Minibinder variants against a putative pre-16S rRNA nuclease

The target was a putative pre-16S rRNA nuclease from a Clostridiales bacterium.

Target sequence: MQYFRKMGIDYGKARMGVAFSDLSCTIASADHIYKTQTEEKDLQYFKSLIAQKSVNLVVFGLPLNADGTVCEMTEVVQSFANKLKDFANVEVAFQDERYTSFEAEEYLKEAGIKWEKRKELLDKVSAQIILQNYLDEHPKQ

Starting binder sequence: SEIEEEIRQLRIVVRMLYAKLRAVERYREKFTREERRRHRRIARRRLREVYARIRELEAELARLEQ

The two are predicted to dock like this:
């Protein structure tokens, strides 16, 4: 039986957070921040990373207005995700991220991290939280 | 060991699940009643599953260290 990882992406116009699951798809771990380039370079970068890590599903955080309606960034993320799906021949899914910053803040606070450091770490943990929430909501993927 | 590393990772998941529960309560005006119930239900189920797995791994580790 072949095992696959899931990838989580916190998409941004300047930088993207990246997380991976373990092979049992139970635990998400933050991996790195990717500095956004051109769309063509970004797609090629993620295609290579998807192959290297044996990824079969990429979960994008879906930015939405507080009331759940779409915003400009919603469409940007959906457009990139659809292009990556075709370019890398991978499945994509979306995870509502409206509350991710609140979850990240509570997580970092529980870890005893001071407010000043929490602001620095939020971007690193956002992709992890996005992916972990997806895994928790979709067991046995 | 690999067992000790898996236990550490699962404890991170536990902390994230409690963080979700705390966020749901602290920011309850940001969630609908339905969203709050859903988040709590999923988090409580996952906590049970993760703690059960941690207990299995801790027992395995204890056996190997005898």
């Amino acid at each position: 039986m072949q095992y696959f990882r899931k990838m989580g992406i916190d998409y941004g116009k300047a930088r993207m957070g990246v997380a991976f699951s373990d092979l049992s798809c139970t635990i998400a771990s933050a991996d790195h921040i990717y500095k956004t380039q051109t769309e063509e370079k970004d797609l090629q970068y993620f295609k290579s990373l998807i192959a290297q890590k044996s990824v079969n599903l990429v979960v994008f955080g879906l930015p939405l207005n507080a009331d759940g309606t779409v915003c400009e960034m919603t469409e940007v993320v959906q457009s990139f995700a659809n292009k990556l799906k075709d370019f890398a021949n991978v499945e994509v899914a979306f995870q509502d991220e409206r509350y991710t910053s609140f979850e990240a803040e509570e997580y970092l606070k529980e870890a005893g991290i001071k407010w000043e450091k929490r602001k620095e770490l939020l971007d690193k943990v956002s992709a992890q939280i996005i992916l972990q929430n997806y895994l928790d909501e979709h067991p046995k993927q | 060991s690999e067992i000790e590393e898996e236990i550490r990772q699962l404890r991170i998941v536990v902390r994230m699940l409690y963080a979700k529960l705390r966020a749901v309560e602290r920011y309850r005006e940001k969630f609908t009643r339905e969203e709050r119930r859903r988040h709590r239900r999923i988090a409580r189920r996952r906590l049970r599953e993760v703690y059960a797995r941690i207990r299995e791994l801790e027992a395995e580790l204890a056996r190997l260290e005898q």

Nothing was measured in the lab, and every structure and outcome here is a computed prediction.

The complex formed with the binder bearing p.Lys20Val and p.Lys30Glu was predicted to be far looser than with the starting design, the initial lead. Binder Lys20 had packed on target Glu103 and hydrogen-bonded to Asn133, while binder Lys30 had rested against target Tyr99 and Phe102. The variant docked differently, with Val20 on target Tyr107 and Leu108 and Glu30 paired with target Lys124. Valine cannot reproduce lysine's polar contacts, but neither replacement was tested alone.

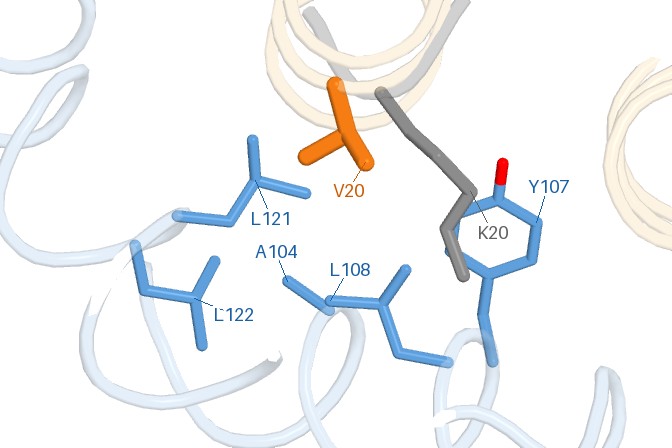
p.Lys20Val near target Tyr107 and Leu108, with the old binder laid onto the new pose, the old side chain gray, the new one orange and target residues blue. Each close-up shows one of several predicted models, with close polar atoms joined by dashes; some don't hold up in repeat predictions, and the text doesn't count them.

With p.Leu10Met, p.Ala19Thr and p.Arg26Leu, predicted binding went down. In the binder's first helix, position 10 shifted from target Ile27 to Thr26, and position 19 traded target Tyr107 for Glu103. Leu26 lost arginine's salt bridge to target Glu106, and binder Arg22 lost its packing and backbone hydrogen bond there. A weaker hold on that glutamate may have contributed.

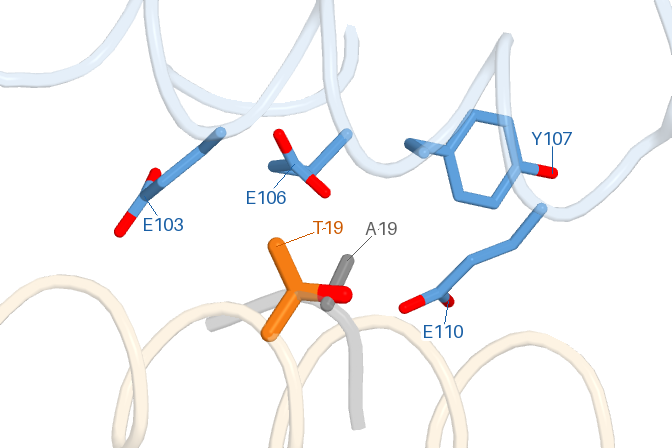
p.Ala19Thr with target Glu103, Glu106 and Tyr107.

The combination of p.Gln9Met, p.Glu35Asp and p.Arg46Glu was modelled as probably far looser than the current lead. No reliable docking emerged, so new contacts could not be read. Binder Gln9 had touched target Ile27, while Glu35 and Arg46 in the second helix had formed salt bridges with target Arg98 and Asp136, respectively. Shortening one partner and reversing the other's charge could have disrupted both pairs.

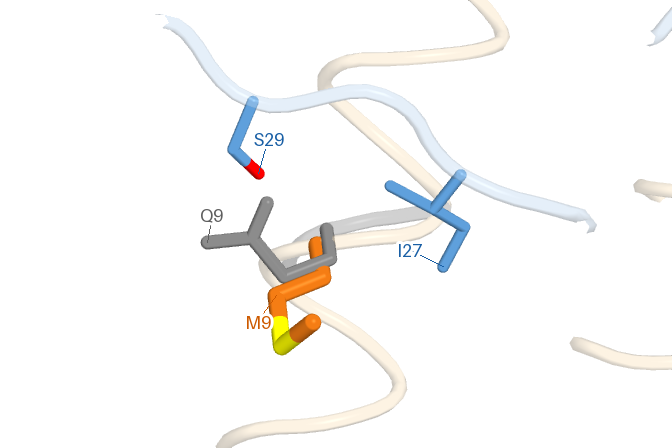
p.Gln9Met beside target Ile27 and Ser29, with the variant laid onto the earlier pose.

Next to the current lead, the p.Val13Arg variant was predicted to bind far worse. Binder Val13 had packed on target Ile27 and Gln132. Arginine kept Gln132 and gained a salt bridge to target Asp136, but both it and binder Gln9 lost Ile27. The new charge pair apparently could not make up for the loss of compact, nonpolar packing.

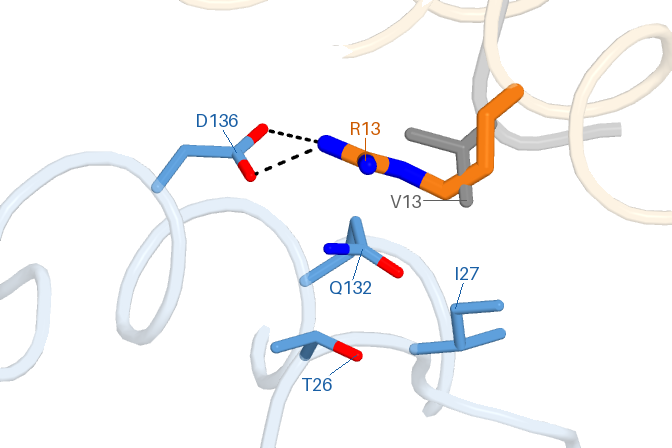
p.Val13Arg among target Ile27, Gln132 and Asp136.

Relative to the current lead, p.Ile42Ala with p.Arg45Glu made a far poorer binder in the prediction. Binder Ile42 had packed on target Asp136 and Glu137, and Arg45 had hydrogen-bonded to the Asp136 backbone. Neither new residue held a lasting contact, and the salt bridge from binder Arg38 to target Glu137 also disappeared. Less bulk and more negative charge plausibly suited this acidic patch poorly.

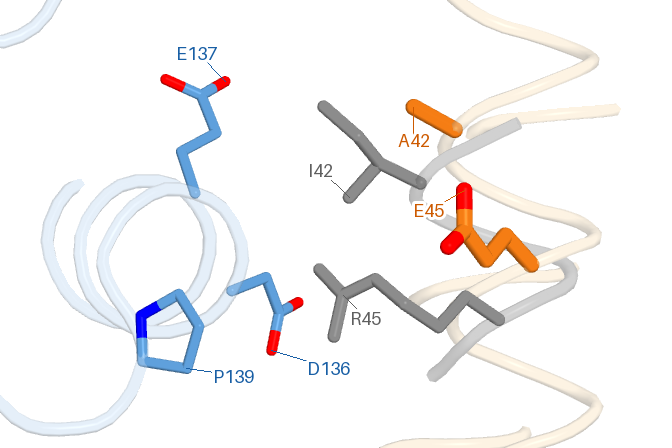
p.Ile42Ala and p.Arg45Glu opposite target Asp136, Glu137 and Pro139.

The complex bearing p.Arg15Phe, p.Lys20Tyr and p.Arg45Met was expected to be far looser than with the current lead. The original binder residues had met target Tyr107, Glu103 and Asn133, and the Asp136 backbone. The variant could not be placed with confidence. Stripping positive charges from a binder facing an acidic surface was a possible cause.

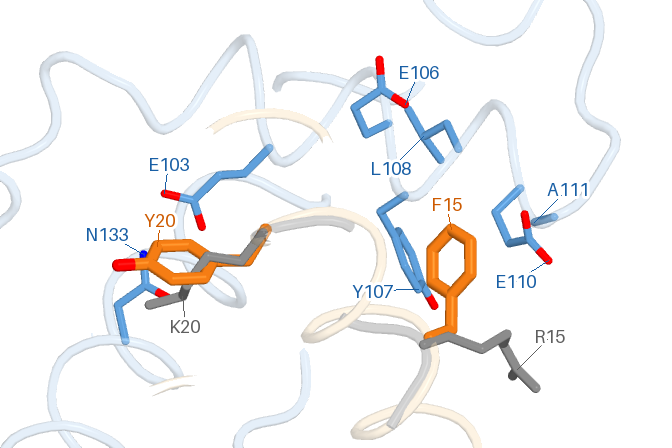
p.Arg15Phe and p.Lys20Tyr near target Glu103, Tyr107 and Asn133, with the variant laid onto the earlier pose.

For p.Lys20Met alone, computed binding fell. Methionine still packed on target Glu103 but lost the hydrogen bond to Asn133, and the salt bridge from binder Arg22 to target Glu110 went too. Since methionine has similar reach without the amino group, lysine's charged tip appeared to matter.

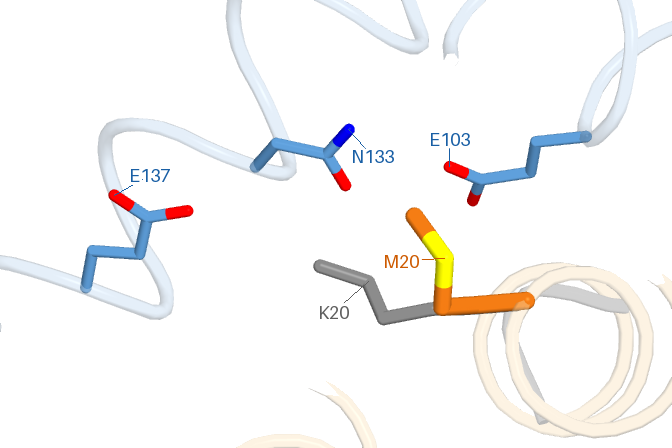
p.Lys20Met with target Glu103, Asn133 and Glu137.

The variant with p.Gln9Leu, p.Arg26Ile and p.Arg45Pro was predicted to be far looser than the current lead. Binder Leu9 kept target Ile27, and Ile26 still touched target Glu106, though without a salt bridge. Pro45 lost the hydrogen bond to the target Asp136 backbone. Proline also tends to disrupt helices, but its share of the loss was not isolated.

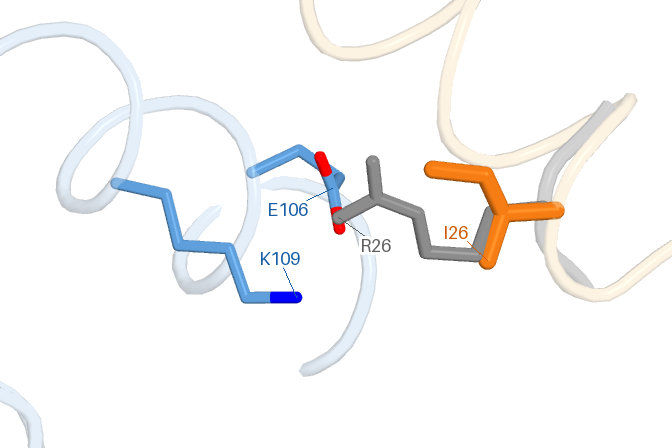
p.Arg26Ile beside target Glu106 and Lys109.

Compared with the current lead, the p.Leu10Phe variant bound about equally well in the model and was not kept. The ring preserved leucine's packing on target Ile27 and also reached Thr26. This target loop seemed to accommodate a larger hydrophobic side chain without rewarding it.

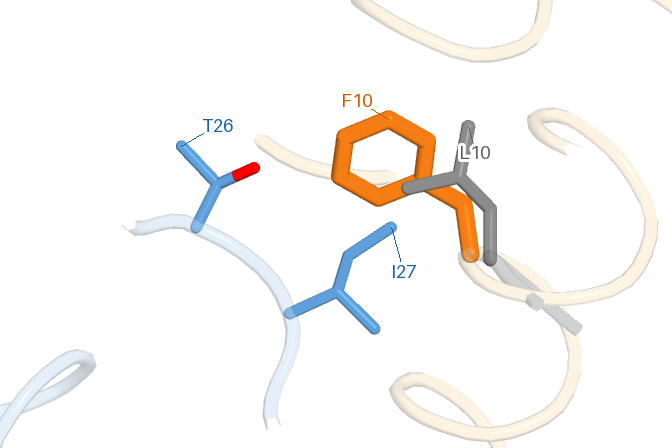
p.Leu10Phe against target Thr26 and Ile27.

Together, p.Leu10Glu and p.Arg46Glu gave a far poorer predicted binder than the current lead, with no dependable pose. In the lead's geometry, binder Glu10 would have put a charge against hydrophobic target Ile27, and Glu46 would have faced the like-charged target Asp136. Both variants containing p.Arg46Glu thus fared badly, although each had other replacements.

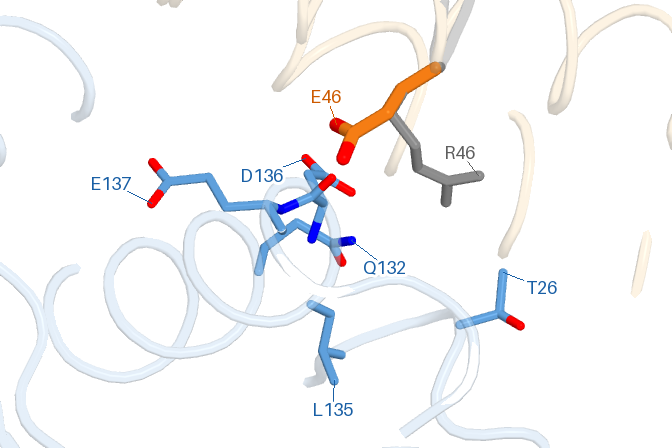
p.Arg46Glu near target Gln132, Asp136 and Glu137, with the variant laid onto the earlier pose.

The complex bearing p.Gln9Gly and p.Arg26Tyr was predicted to be tighter, and this variant became the current lead. Binder Gly9 only grazed target Ile27. Tyr26 packed on target Glu106, giving up arginine's salt bridge but also its unfavorable proximity to target Lys109. Binder Lys20 gained a salt bridge to target Glu103, which may have helped. Neither replacement could be credited individually.

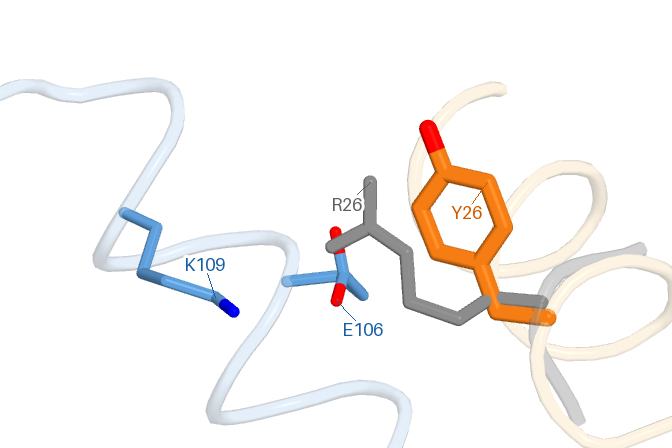
p.Arg26Tyr beside target Glu106 and Lys109.

With p.Met16Thr and p.Ala23His, expected binding dropped sharply, and no convincing complex was modelled. Binder Met16 had nestled among target Tyr107, Gln128, Ile129 and Gln132, while Ala23 had sat against target Phe102 and Glu103. Threonine may have been too short for the first site, or histidine too bulky for the second.

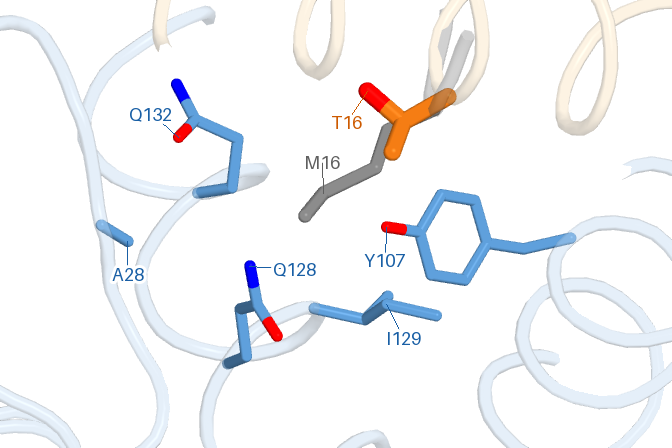
p.Met16Thr among target Tyr107, Gln128, Ile129 and Gln132, with the variant laid onto the earlier pose.

The pairing of p.Val13Asn and p.Ala19Val was computed to be far looser than the current lead. Polar binder Asn13 kept target Gln132 but lost Ile27, as arginine had. Val19 exchanged target Tyr107 for Glu103, as threonine had, and binder Lys20 switched from target Glu103 to Glu137. These changes suggested that the first helix had shifted on the target.

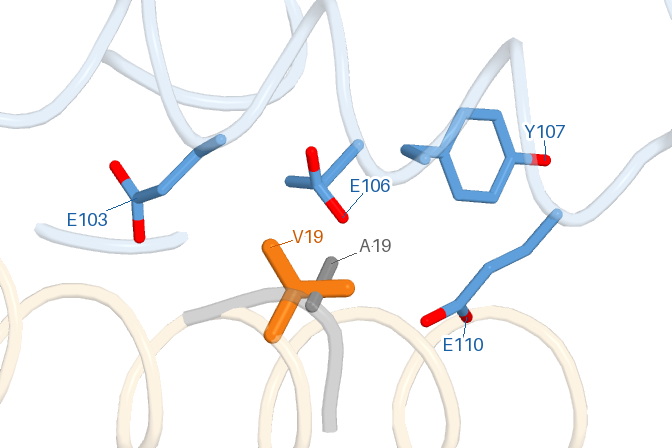
p.Ala19Val with target Glu103, Glu106 and Tyr107.

Next to the current lead, the variant with p.Ile12Gln, p.Lys30Glu and p.Phe31Tyr was predicted to bind better, and all three were carried forward. Binder position 12 stayed on target Tyr107, and loop positions 30 and 31 stayed on target Tyr99, though Glu30 lost lysine's backbone hydrogen bond and Phe102 contact. Binder Arg15 gained packing on target Glu110 and Ala111, while Tyr26 left target Glu106 and Lys20 lost its bond to target Asn133. These mixed changes did not clearly explain the gain. They did show that p.Lys30Glu, also present in the first variant, could be part of an improved design.

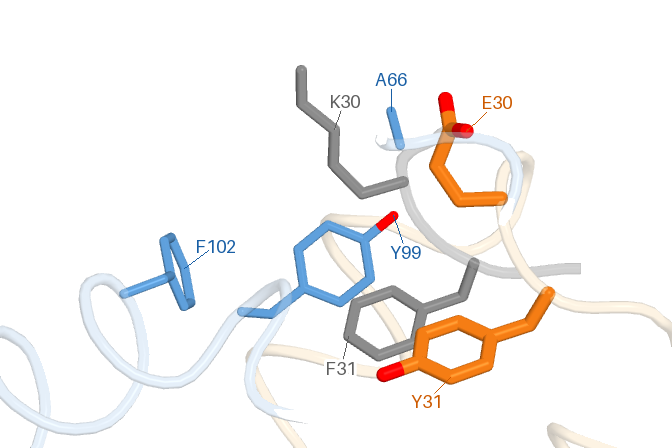
p.Lys30Glu and p.Phe31Tyr near target Tyr99 and Phe102.

Relative to the new lead, p.Val13Ile made a poorer binder by prediction. Isoleucine touched the same target residues as valine, Ile27 and Gln132, so the contacts offered no explanation. With arginine and asparagine also appearing in poorer variants, the site may have favored valine's small size as well as its nonpolar character.

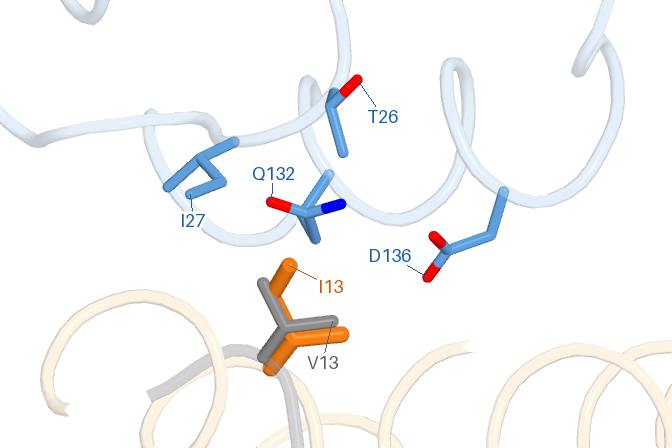
p.Val13Ile with target Ile27 and Gln132.

The complex bearing p.Ala19Leu, p.Arg45His and p.Arg46Ala was modelled as far looser than with the current lead, and its arrangement was uncertain. Binder Ala19 had fitted against target Glu103, Glu106 and Tyr107, and both arginines had engaged target Asp136. Leucine could have crowded the first helix's interface, while the shorter residues could have weakened the second's.

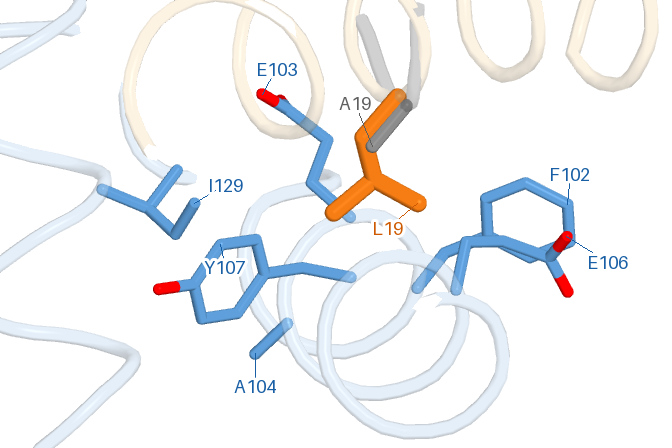
p.Ala19Leu near target Glu103, Glu106 and Tyr107, with the variant laid onto the earlier pose.

With p.Glu30Asp, predicted binding stayed about level, and Glu30 was retained. The shorter binder side chain still packed on target Tyr99 and added a hydrogen bond to it. Either acid appeared acceptable in this loop, and the extra bond brought no evident benefit.

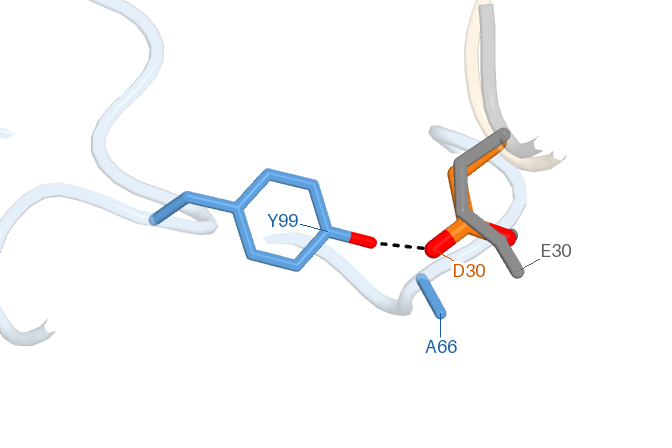
p.Glu30Asp beside target Tyr99 and Ala66.

The reversion p.Tyr26Arg was predicted to be tighter than the current lead and replaced it. Binder Tyr26 had by then been resting on target Phe102, whereas arginine restored the salt bridge to target Glu106 despite nearby Lys109. Binder Lys20 regained its hydrogen bond to target Asn133, and Gln12 left target Tyr107 to bond with the Ala28 backbone. Arginine was therefore preferred in this background, hinting that the earlier gain owed more to Gly9 than to Tyr26, although Gly9 was never tested alone.

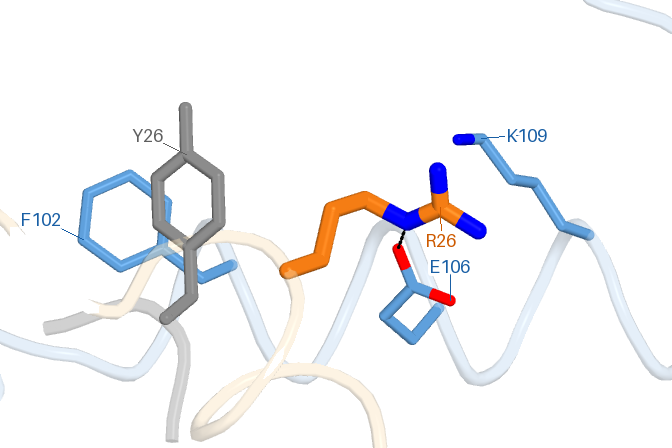
p.Tyr26Arg with target Phe102, Glu106 and Lys109.

This last variant was the best overall, with a confidently modelled interface and far better predicted binding than the start. It carried p.Gln9Gly, p.Ile12Gln, p.Lys30Glu and p.Phe31Tyr.

Final binder sequence: SEIEEEIRGLRQVVRMLYAKLRAVERYREEYTREERRRHRRIARRRLREVYARIRELEAELARLEQ

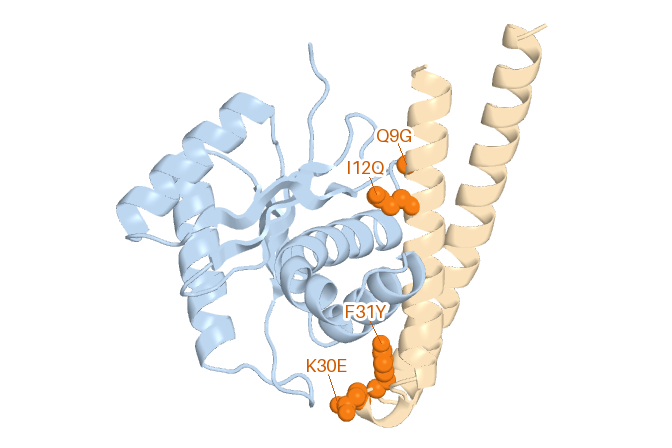
The final complex, with the target pale blue, the binder pale orange and side chains that differ from the start as orange spheres.

Overall, the predictions favored nonpolar packing along the binder's first helix, supported by positive charges facing the target's acidic residues. Binder position 10 took leucine or phenylalanine against target Ile27, and position 13 did best with valine against target Ile27 and Gln132. The long binder Met16 filled the space by target Tyr107 and Ile129, and small alanines at 19 and 23 lay close to the target helix, though the evidence for these positions came only from combined replacements.

The favored charges were binder Lys20 toward target Glu103 and Asn133, and Arg26 toward target Glu106, alongside the unchanged Arg22. In the second helix, binder Arg38, Ile42, Arg45 and Arg46 held target Asp136 and Glu137, and every variant altering Arg45 or Arg46 fared far worse, always with other changes present. The binder loop accepted an acid at 30 and an aromatic ring at 31 beside target Tyr99 and Phe102. The predictions argued against larger or polar residues at binder position 13 and against removing the charge at 20, and less directly against added bulk at 19 or 23, a short residue at 16 and acids facing target Asp136.